Scientist: The target is a MoaD/ThiS family protein from a Bacillota bacterium, and the site spans strands and neighbouring loops. The binder is an antibody Fv.

Target: MARIVLHLTLRKHAEEKEIELSLQEPMPLLGFLASRQIPADQVGLVVRNGRWEDKNTCLIHNDDRIELFPFLQGG

Starting binder: VH: QVQLQQSGAELVKPGASVKLSCKASGYNIMYGFMQWVKQRPGQGLEWIGEILAIVDRVNYNQKFKGKATLTVDTSSSTAYMQLSSLTSEDSAVYYCANQYKSIYYWGQGTTLTVSS VL: DVVMTQTPLSLPVSLGDQASISCRSSQSVVDSNGNNRLHWYLQKPGQSPKLLIYKASNRASGVPDRFSGSGSGTDFTLKISRVEAEDLGVYFCSQDLTLPITFGGGTKLEIK

Folding the sequences together gives this model.
């Protein structure tokens, strides 16, 4: 199962704490965001399996843990 | 124009602690992993650990657990590394480095000398 | 820990020569997206390391096109097509796929 974790203000886009996906083939992160109506420009940081990942080229594999962080408004 | 500006050289006695700083500019320090790296004279580079400030998550190299403590003050855009119980083995140049948009940017280094 | 082995340890060259530096990892540094999480740095005398090549083959901003990176999996090469005096220093490879992040032992590029 792939696990997609929405952090901070991005949590408004899902009811569950972690979104679980059963994937038979890799899914583009941008495609996932579109399918959940999450604007890609609200995602400021992508962490895939504990490492920084480029939002625009990221593929979600079935055993991945993906953490999504928003752009933060200034303080 | 990402820049990392590190604190100045330190000369300290064995057994003391020291806190080194790394000030980030040109990006928001919360959107990347701040790395710390040790380089002893004539030796290679050793990764100490990293901090992801947006969730205050720290990953340490097991070798440096208990030696190094990593923190970030986001209001001053400054990362800190505290080194405790200093010995001559801790004499080195210490770098901060930040991964931002696939690029690693390095500070200028801070020389720590531990001498009796 | 992933061991990064560089060869040679010292590489004396004349200006204008091609230089080639090898980096071998003890296990694959390719992530499941197909990215080689292998990076090259140059540390010039008296300076901090500076990124040259990221993800095996991508030149960092401001890096001359005489630098190129190649390889995948466990075997990587940095090439300098025509060595210039400013290329003097120590070259390091590094992987960041698996923590701890690890570095090669360095290759000192020296002008004969």
């Amino acid at each position: 199962m792939a696990r997609i974790v929405l952090h901070l203000t991005l949590r408004k886009h899902a009811e569950e704490k972690e979104i679980e996906l059963s994937l038979q083939e890799p899914m583009p992160l941008l495609g996932f965001l579109a399918s959940r109506q999450i604007p890609a420009d609200q995602v400021g940081l992508v962490v895939r399996n504990g490492r920084w990942e480029d939002k625009n080229t990221c593929l979600i594999h079935n055993d991945d843990r993906i953490e999504l962080f928003p752009f933060l408004q200034g303080g | 124009q990402v820049q990392l500006q590190q604190s100045g050289a330190e000369l300290v006695k064995p057994g003391a602690s020291v806190k080194l700083s790394c000030k980030a500019s040109g990006y928001n320090i919360m959107y990347g992993f701040m790395q710390w790296v040790k380089q002893r004279p004539g030796q290679g580079l050793e990764w100490i650990g990293e901090i992801l400030a947006i969730v205050d998550r720290v990953n340490y190299n097991q070798k440096f657990k208990g030696k190094a403590t990593l923190t970030v003050d986001t209001s001053s855009s400054t990362a800190y590394m505290q080194l405790s119980s200093l010995t001559s083995e801790d004499s080195a140049v210490y770098y901060c480095a930040n991964q931002y948009k696939s690029i690693y940017y390095w500070g200028q280094g801070t020389t720590l000398t531990v001498s009796s | 820990d992933v061991v990064m082995t560089q060869t040679p340890l010292s590489l004396p060259v004349s200006l204008g020569d091609q230089a080639s530096i090898s980096c071998r990892s003890s296990q694959s540094v390719v992530d499941s997206n197909g990215n080689n999480r292998l990076h090259w740095y140059l540390q010039k005398p008296g300076q901090s390391p500076k990124l040259l090549i990221y993800k095996a083959s991508n030149r960092a901003s401001g890096v001359p096109d005489r630098f190129s990176g190649s390889g995948s999996g466990t075997d990587f090469t940095l090439k300098i097509s025509r060595v210039e005096a400013e290329d003097l220093g120590v070259y390091f490879c590094s992987q960041d796929l698996t923590l701890p992040i690890t570095f090669g032992g360095g290759t000192k590029l020296e002008i004969k």

Colleague: These structures and binding effects are model predictions, so experiments might disagree. Numbering is sequential along each chain, with H: marking heavy-chain residues, L: light-chain residues and no prefix the target's. Each mutant is compared with the incumbent, the best design so far.

Scientist: H:Val55 in CDR-H2 rests against Phe69, and H:Ser102 in CDR-H3 against Trp52. Should I expect H:V55P with H:S102K to leave binding intact, or change it?

Colleague: Expect a change for the worse. Proline meets His7 instead and lysine pairs with Asp54, while contacts with Val47 and His61 thin out. Lost packing may outweigh the new salt bridge.

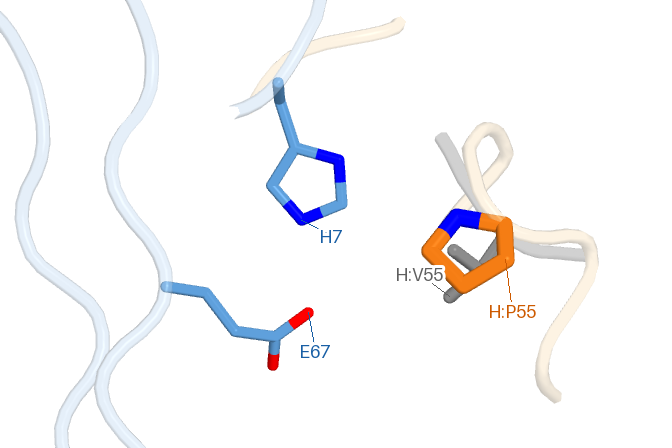
H:V55P near His7 and Glu67, the old binder overlaid on the new pose, with old side chain gray, new orange and target residues blue. Here and below, any dashes link polar atoms that lie close in one sampled model; the text follows the consensus of the predictions, so the two can differ.

Scientist: H:Ile54 touches Leu8, Phe69 and Leu72, while H:Ile103 has no steady contact. Would the binder be predicted to bind better or worse after H:I54V and H:I103D?

Colleague: Better, as modelled, making this the incumbent. Valine keeps only Phe69, and aspartate makes no steady contact. H:Tyr31 shifts onto Leu45 and Phe69, moving its backbone-directed hydrogen bond from Leu72 to Pro70. Valine may make room for it, but neither replacement is isolated.

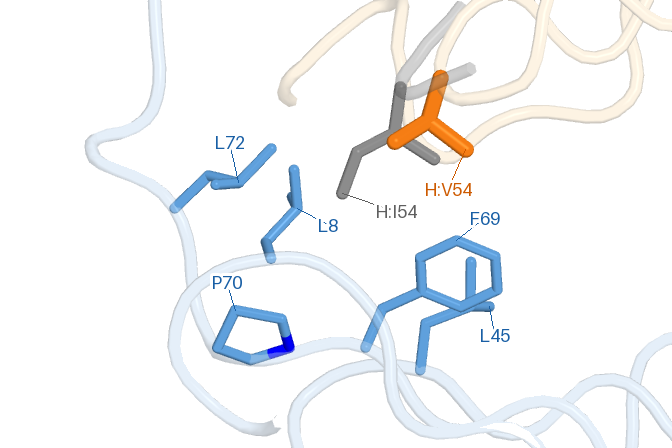
H:I54V with Leu8, Leu45, Phe69, Pro70 and Leu72.

Scientist: H:Phe33 in CDR-H1 covers Val47, Gly50, Arg51 and Trp52, while L:Lys55 has no steady partner. Is H:F33V with L:K55H worth synthesizing if my goal is higher predicted affinity?

Colleague: No, it is predicted to bind far worse. No reliable pose emerges. Valine may be too small to replace the ring, though the histidine could contribute.

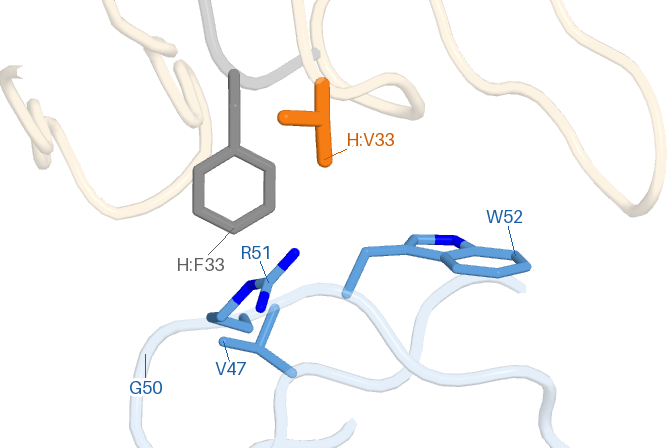
H:F33V beside Val47, Gly50, Arg51 and Trp52.

Scientist: L:Ser32 in CDR-L1 hydrogen-bonds to Arg48 and, through its backbone, His61. L:Ile101 grazes Arg51. Should I expect L:S32T with L:I101V to change binding?

Colleague: Expect it to stay intact, so the incumbent stands. Threonine retains a hydroxyl and both bonds, and valine gives up only a marginal contact.

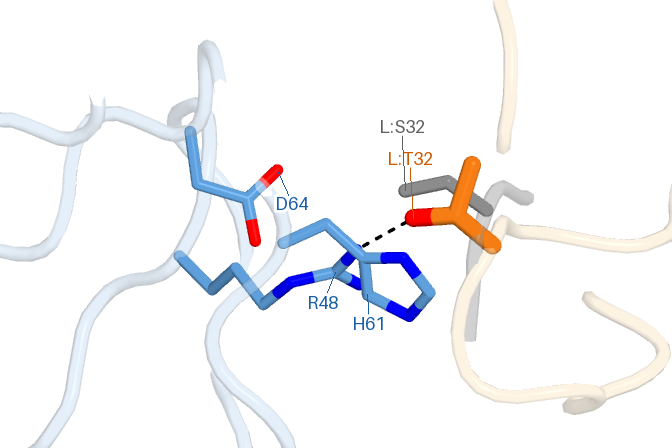
L:S32T with Arg48, His61 and Asp64.

Scientist: H:Tyr31 lies against Leu45, Phe69, Pro70 and Leu72, bonding to Pro70's backbone. Better or worse after H:Y31W?

Colleague: Worse, the prediction says. Tryptophan reaches Leu8 but loses Leu45 and the hydrogen bond, suggesting that tyrosine's shape and hydroxyl matter more than bulk.

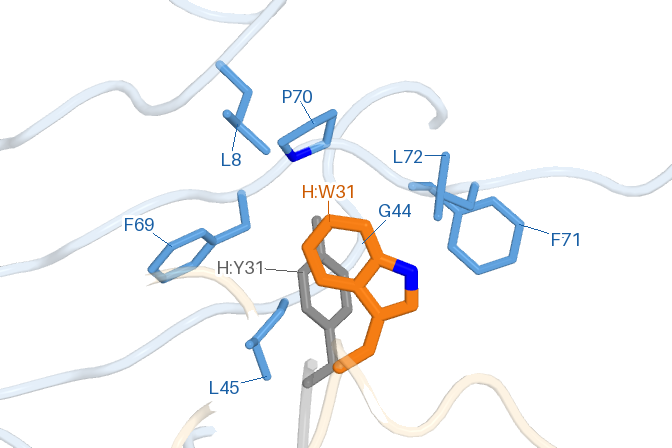
H:Y31W among Leu8, Leu45, Phe69, Pro70 and Leu72.

Scientist: H:Arg57 forms a salt bridge with Glu67, close to the like-charged Arg65. Is H:R57S worth making together with H:F33W, at the ring over Val47?

Colleague: No, binding is predicted to be far worse, and the pose is uncertain. Serine cannot form that bridge and tryptophan may crowd the site; either could be responsible.

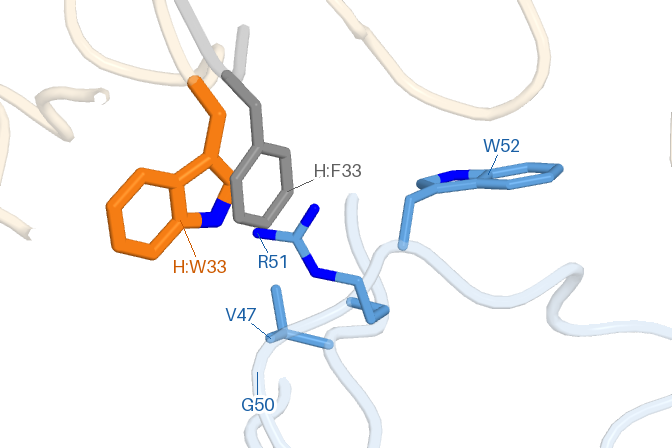
H:F33W overlaid on the earlier pose, beside Val47, Gly50, Arg51 and Trp52.

Scientist: H:Met30 touches Leu72. Should I expect H:M30L to alter binding?

Colleague: It is expected to leave it intact. Leucine makes the same contact, so either hydrophobic side chain seems adequate. Methionine stays.

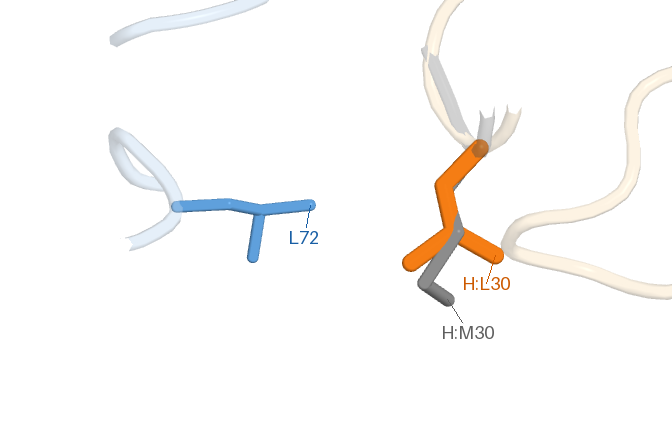
H:M30L next to Leu72.

Scientist: H:Asn28 brushes Leu72, Gly74 and Gly75 at the target's tail. Better or worse after H:N28W?

Colleague: Worse, by prediction. Tryptophan lies against Gln73 and Gly74, but H:Tyr31 loses Phe69. Contact with a presumably flexible tail may be poor compensation.

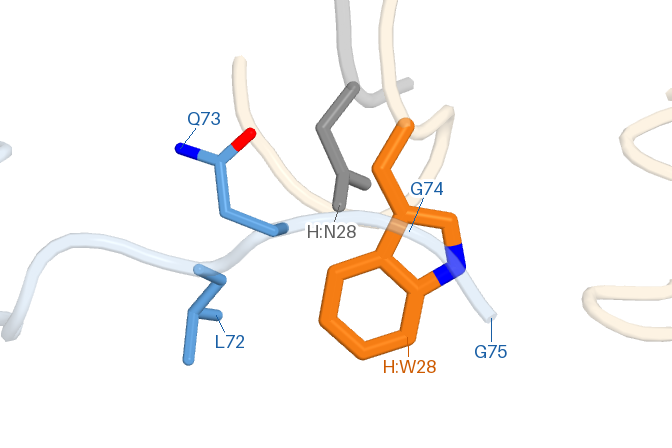
H:N28W with Leu72, Gln73, Gly74 and Gly75.

Scientist: Is H:Y31L with H:F33W worth synthesizing? It changes the rings on Pro70 and Val47.

Colleague: No, its modelled binding is much worse. Leucine touches only Phe71 and Leu72 and has no hydroxyl, while tryptophan merely skims Val47, Gly50 and Trp52. Both positions seem to lose their fit.

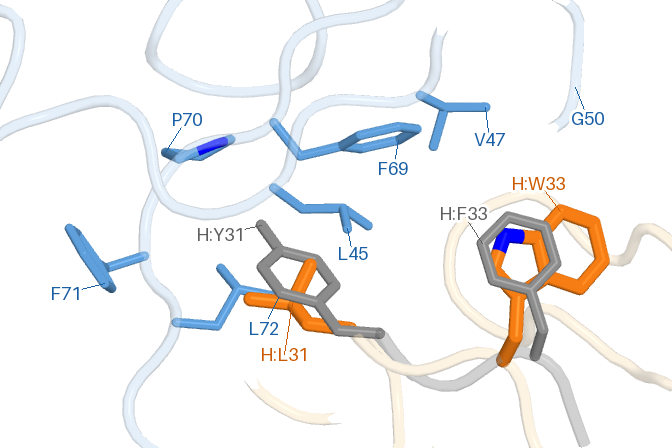
H:Y31L and H:F33W with Leu45, Val47, Gly50 and Phe69 through Leu72.

Scientist: Should I expect L:I101V alone, at that glancing CDR-L3 contact with Arg51, to change binding?

Colleague: No, predicted binding is about the same. Valine has no steady contact, so the touch apparently contributes little. The incumbent remains.

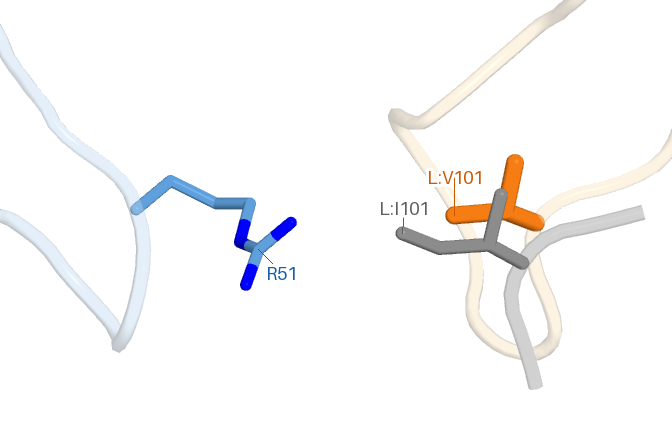
L:I101V near Arg51.

Scientist: L:Asp31 sits near the like-charged Glu53, and L:Asn33 hydrogen-bonds to His61 and Leu59's backbone. Better or worse after L:D31Y and L:N33R?

Colleague: Far worse in the model. Tyrosine bonds to Asn49 and Arg48's backbone, but arginine finds no steady partner, and H:Tyr31 slips off Phe69 and Pro70. The losses plausibly outweigh any relief from charge repulsion.

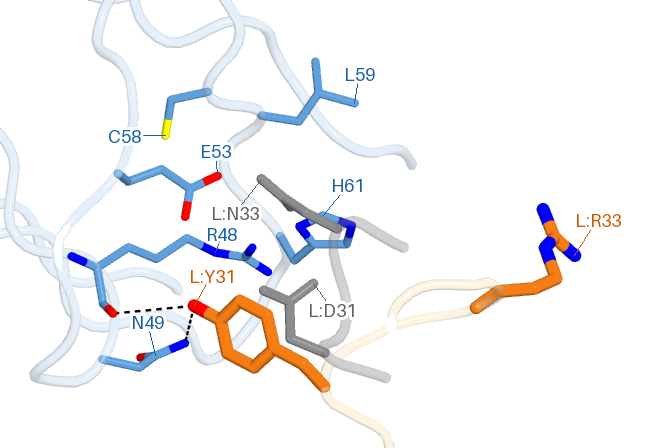
L:D31Y and L:N33R with Arg48, Asn49, Glu53, Leu59 and His61.

Scientist: Is H:F33L by itself worth making, where phenylalanine spans Val47, Gly50, Arg51 and Trp52?

Colleague: No, it is expected to bind far worse. Leucine only grazes Gly50 and Arg51, and H:Ser102 loses Trp52. Alongside the valine and tryptophan mutants, this suggests a need for a flat ring of phenylalanine's size.

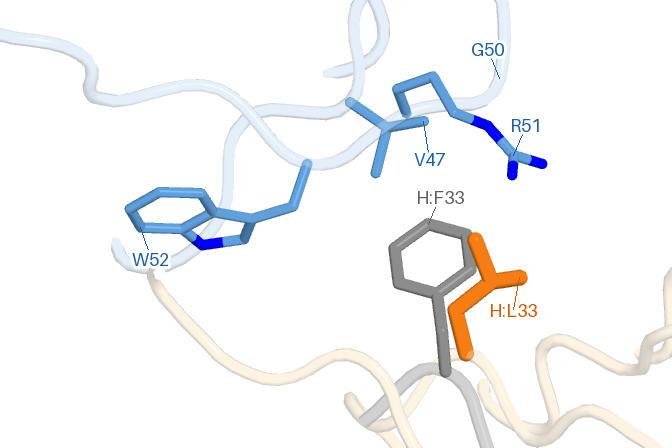
H:F33L beside Val47, Gly50, Arg51 and Trp52.

Scientist: H:Leu52 in CDR-H2 only just reaches Val47. Should I expect H:L52F to leave binding intact, or change it?

Colleague: Expect a change for the better, and this becomes the incumbent. Phenylalanine contacts Leu45, Val47 and Phe69, probably filling a hydrophobic gap. H:Lys101 also gains Leu45 and a hydrogen bond to Gly44's backbone.

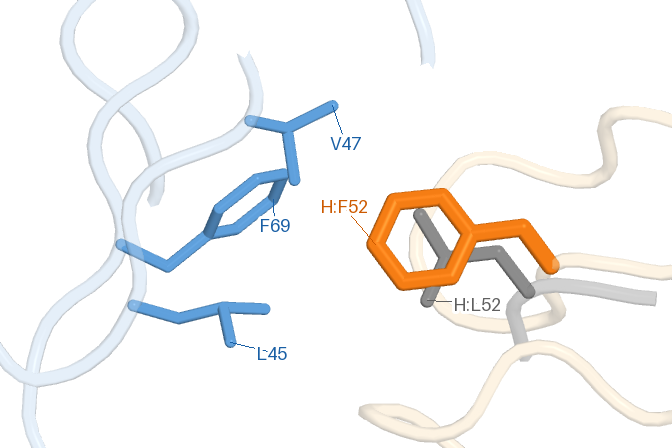
H:L52F with Leu45, Val47 and Phe69.

Scientist: With H:Phe52 on those three residues and L:Ile101 still brushing Arg51, is predicted binding better or worse after H:F52Y and L:I101M?

Colleague: Far worse, apparently, with no dependable pose predicted. Burying a hydroxyl among hydrophobic residues could be costly, but methionine's part is unresolved.

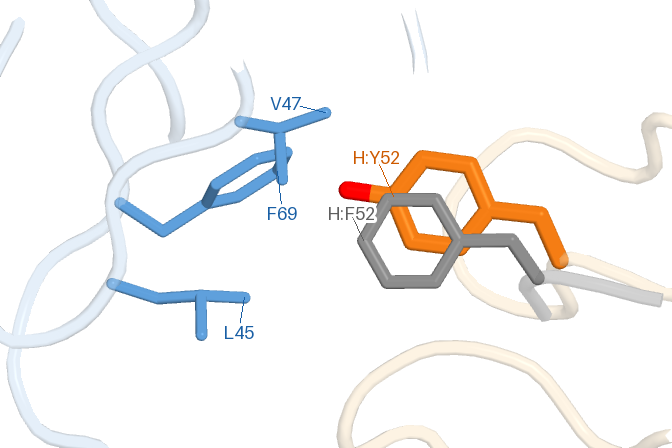
H:F52Y overlaid on the earlier pose, beside Leu45, Val47 and Phe69.

Scientist: H:Val55 still leans on Phe69. Is H:V55D worth synthesizing?

Colleague: No, it is predicted to bind far worse, and the model cannot place it confidently. A carboxylate beside Phe69 and the acidic Glu67 likely suits neither.

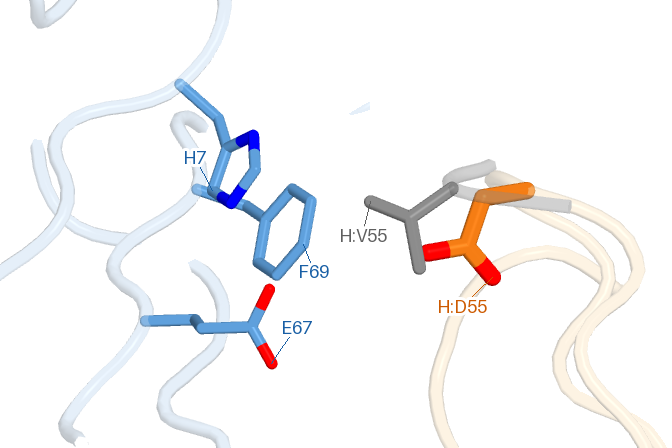
H:V55D with His7, Glu67 and Phe69.

Scientist: Should I expect H:S102K alone, where serine meets Trp52, to change binding?

Colleague: Expect it intact, with serine retained. Lysine also lies against Trp52, though L:Asn33 loses a bond to Glu53. That points to proline as the earlier pair's problem, albeit in a different background.

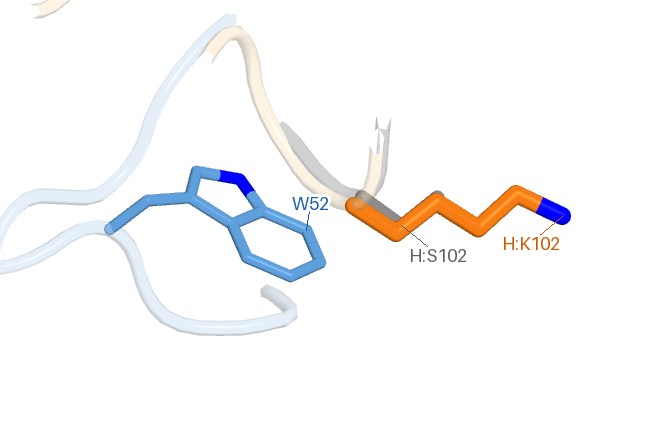
H:S102K beside Trp52.

Scientist: H:Tyr27 has no steady target contact, and L:Asp96 in CDR-L3 scarcely reaches Arg51. Better or worse after H:Y27M and L:D96E?

Colleague: Better, by prediction, so both are kept. Glutamate forms a salt bridge with Arg51, L:Arg37 gains one with Glu53, and methionine stays out of steady contact. Glutamate's extra reach is a plausible cause, though it is not isolated.

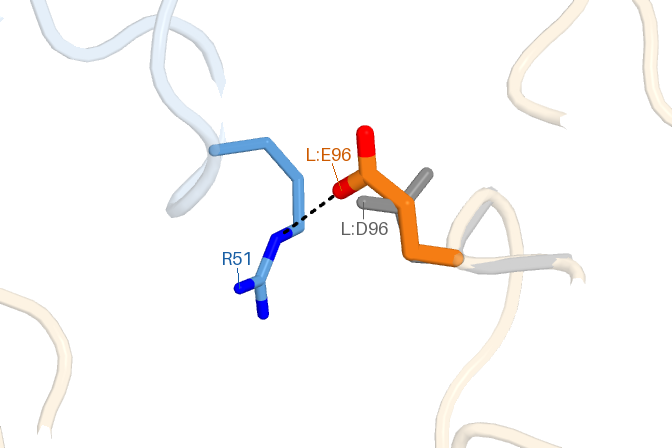
L:D96E with Arg51.

Scientist: Which design is best overall?

Colleague: That mutant, carrying H:Y27M, H:L52F, H:I54V, H:I103D and L:D96E. It has a confident pose and is predicted to bind far better than the start.

Final binder: VH: QVQLQQSGAELVKPGASVKLSCKASGMNIMYGFMQWVKQRPGQGLEWIGEIFAVVDRVNYNQKFKGKATLTVDTSSSTAYMQLSSLTSEDSAVYYCANQYKSDYYWGQGTTLTVSS VL: DVVMTQTPLSLPVSLGDQASISCRSSQSVVDSNGNNRLHWYLQKPGQSPKLLIYKASNRASGVPDRFSGSGSGTDFTLKISRVEAEDLGVYFCSQELTLPITFGGGTKLEIK

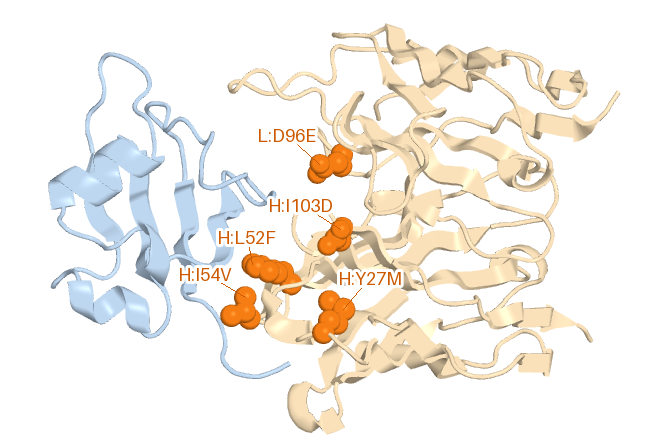
The final complex, target pale blue and binder pale orange, with side chains differing from the start as orange spheres.

Scientist: So what does this target want?

Colleague: The predictions favor closely fitted rings on the hydrophobic surface of Leu45, Val47, Phe69 and Pro70: phenylalanine at H:33 and H:52, and tyrosine at H:31 bonding to the target's backbone. Small hydrophobic side chains at H:54 and H:55 border Phe69.

Around that core, the favored design has complementary charges: H:Glu50 and L:Glu96 for Arg51, H:Arg57 for Glu67, and L:Arg37 for Glu53. Small polar residues at L:32 and L:33 hydrogen-bond to Arg48, Leu59 and His61. H:30 and H:102 tolerate the replacements tried, and L:101 accepts valine.

The predictions argue against resizing the rings at H:31 and H:33, placing aspartate or probably proline at H:55, and putting tryptophan at H:28. A hydroxyl at H:52 and bulky residues at L:31 and L:33 are also suspect, though seen only in paired replacements.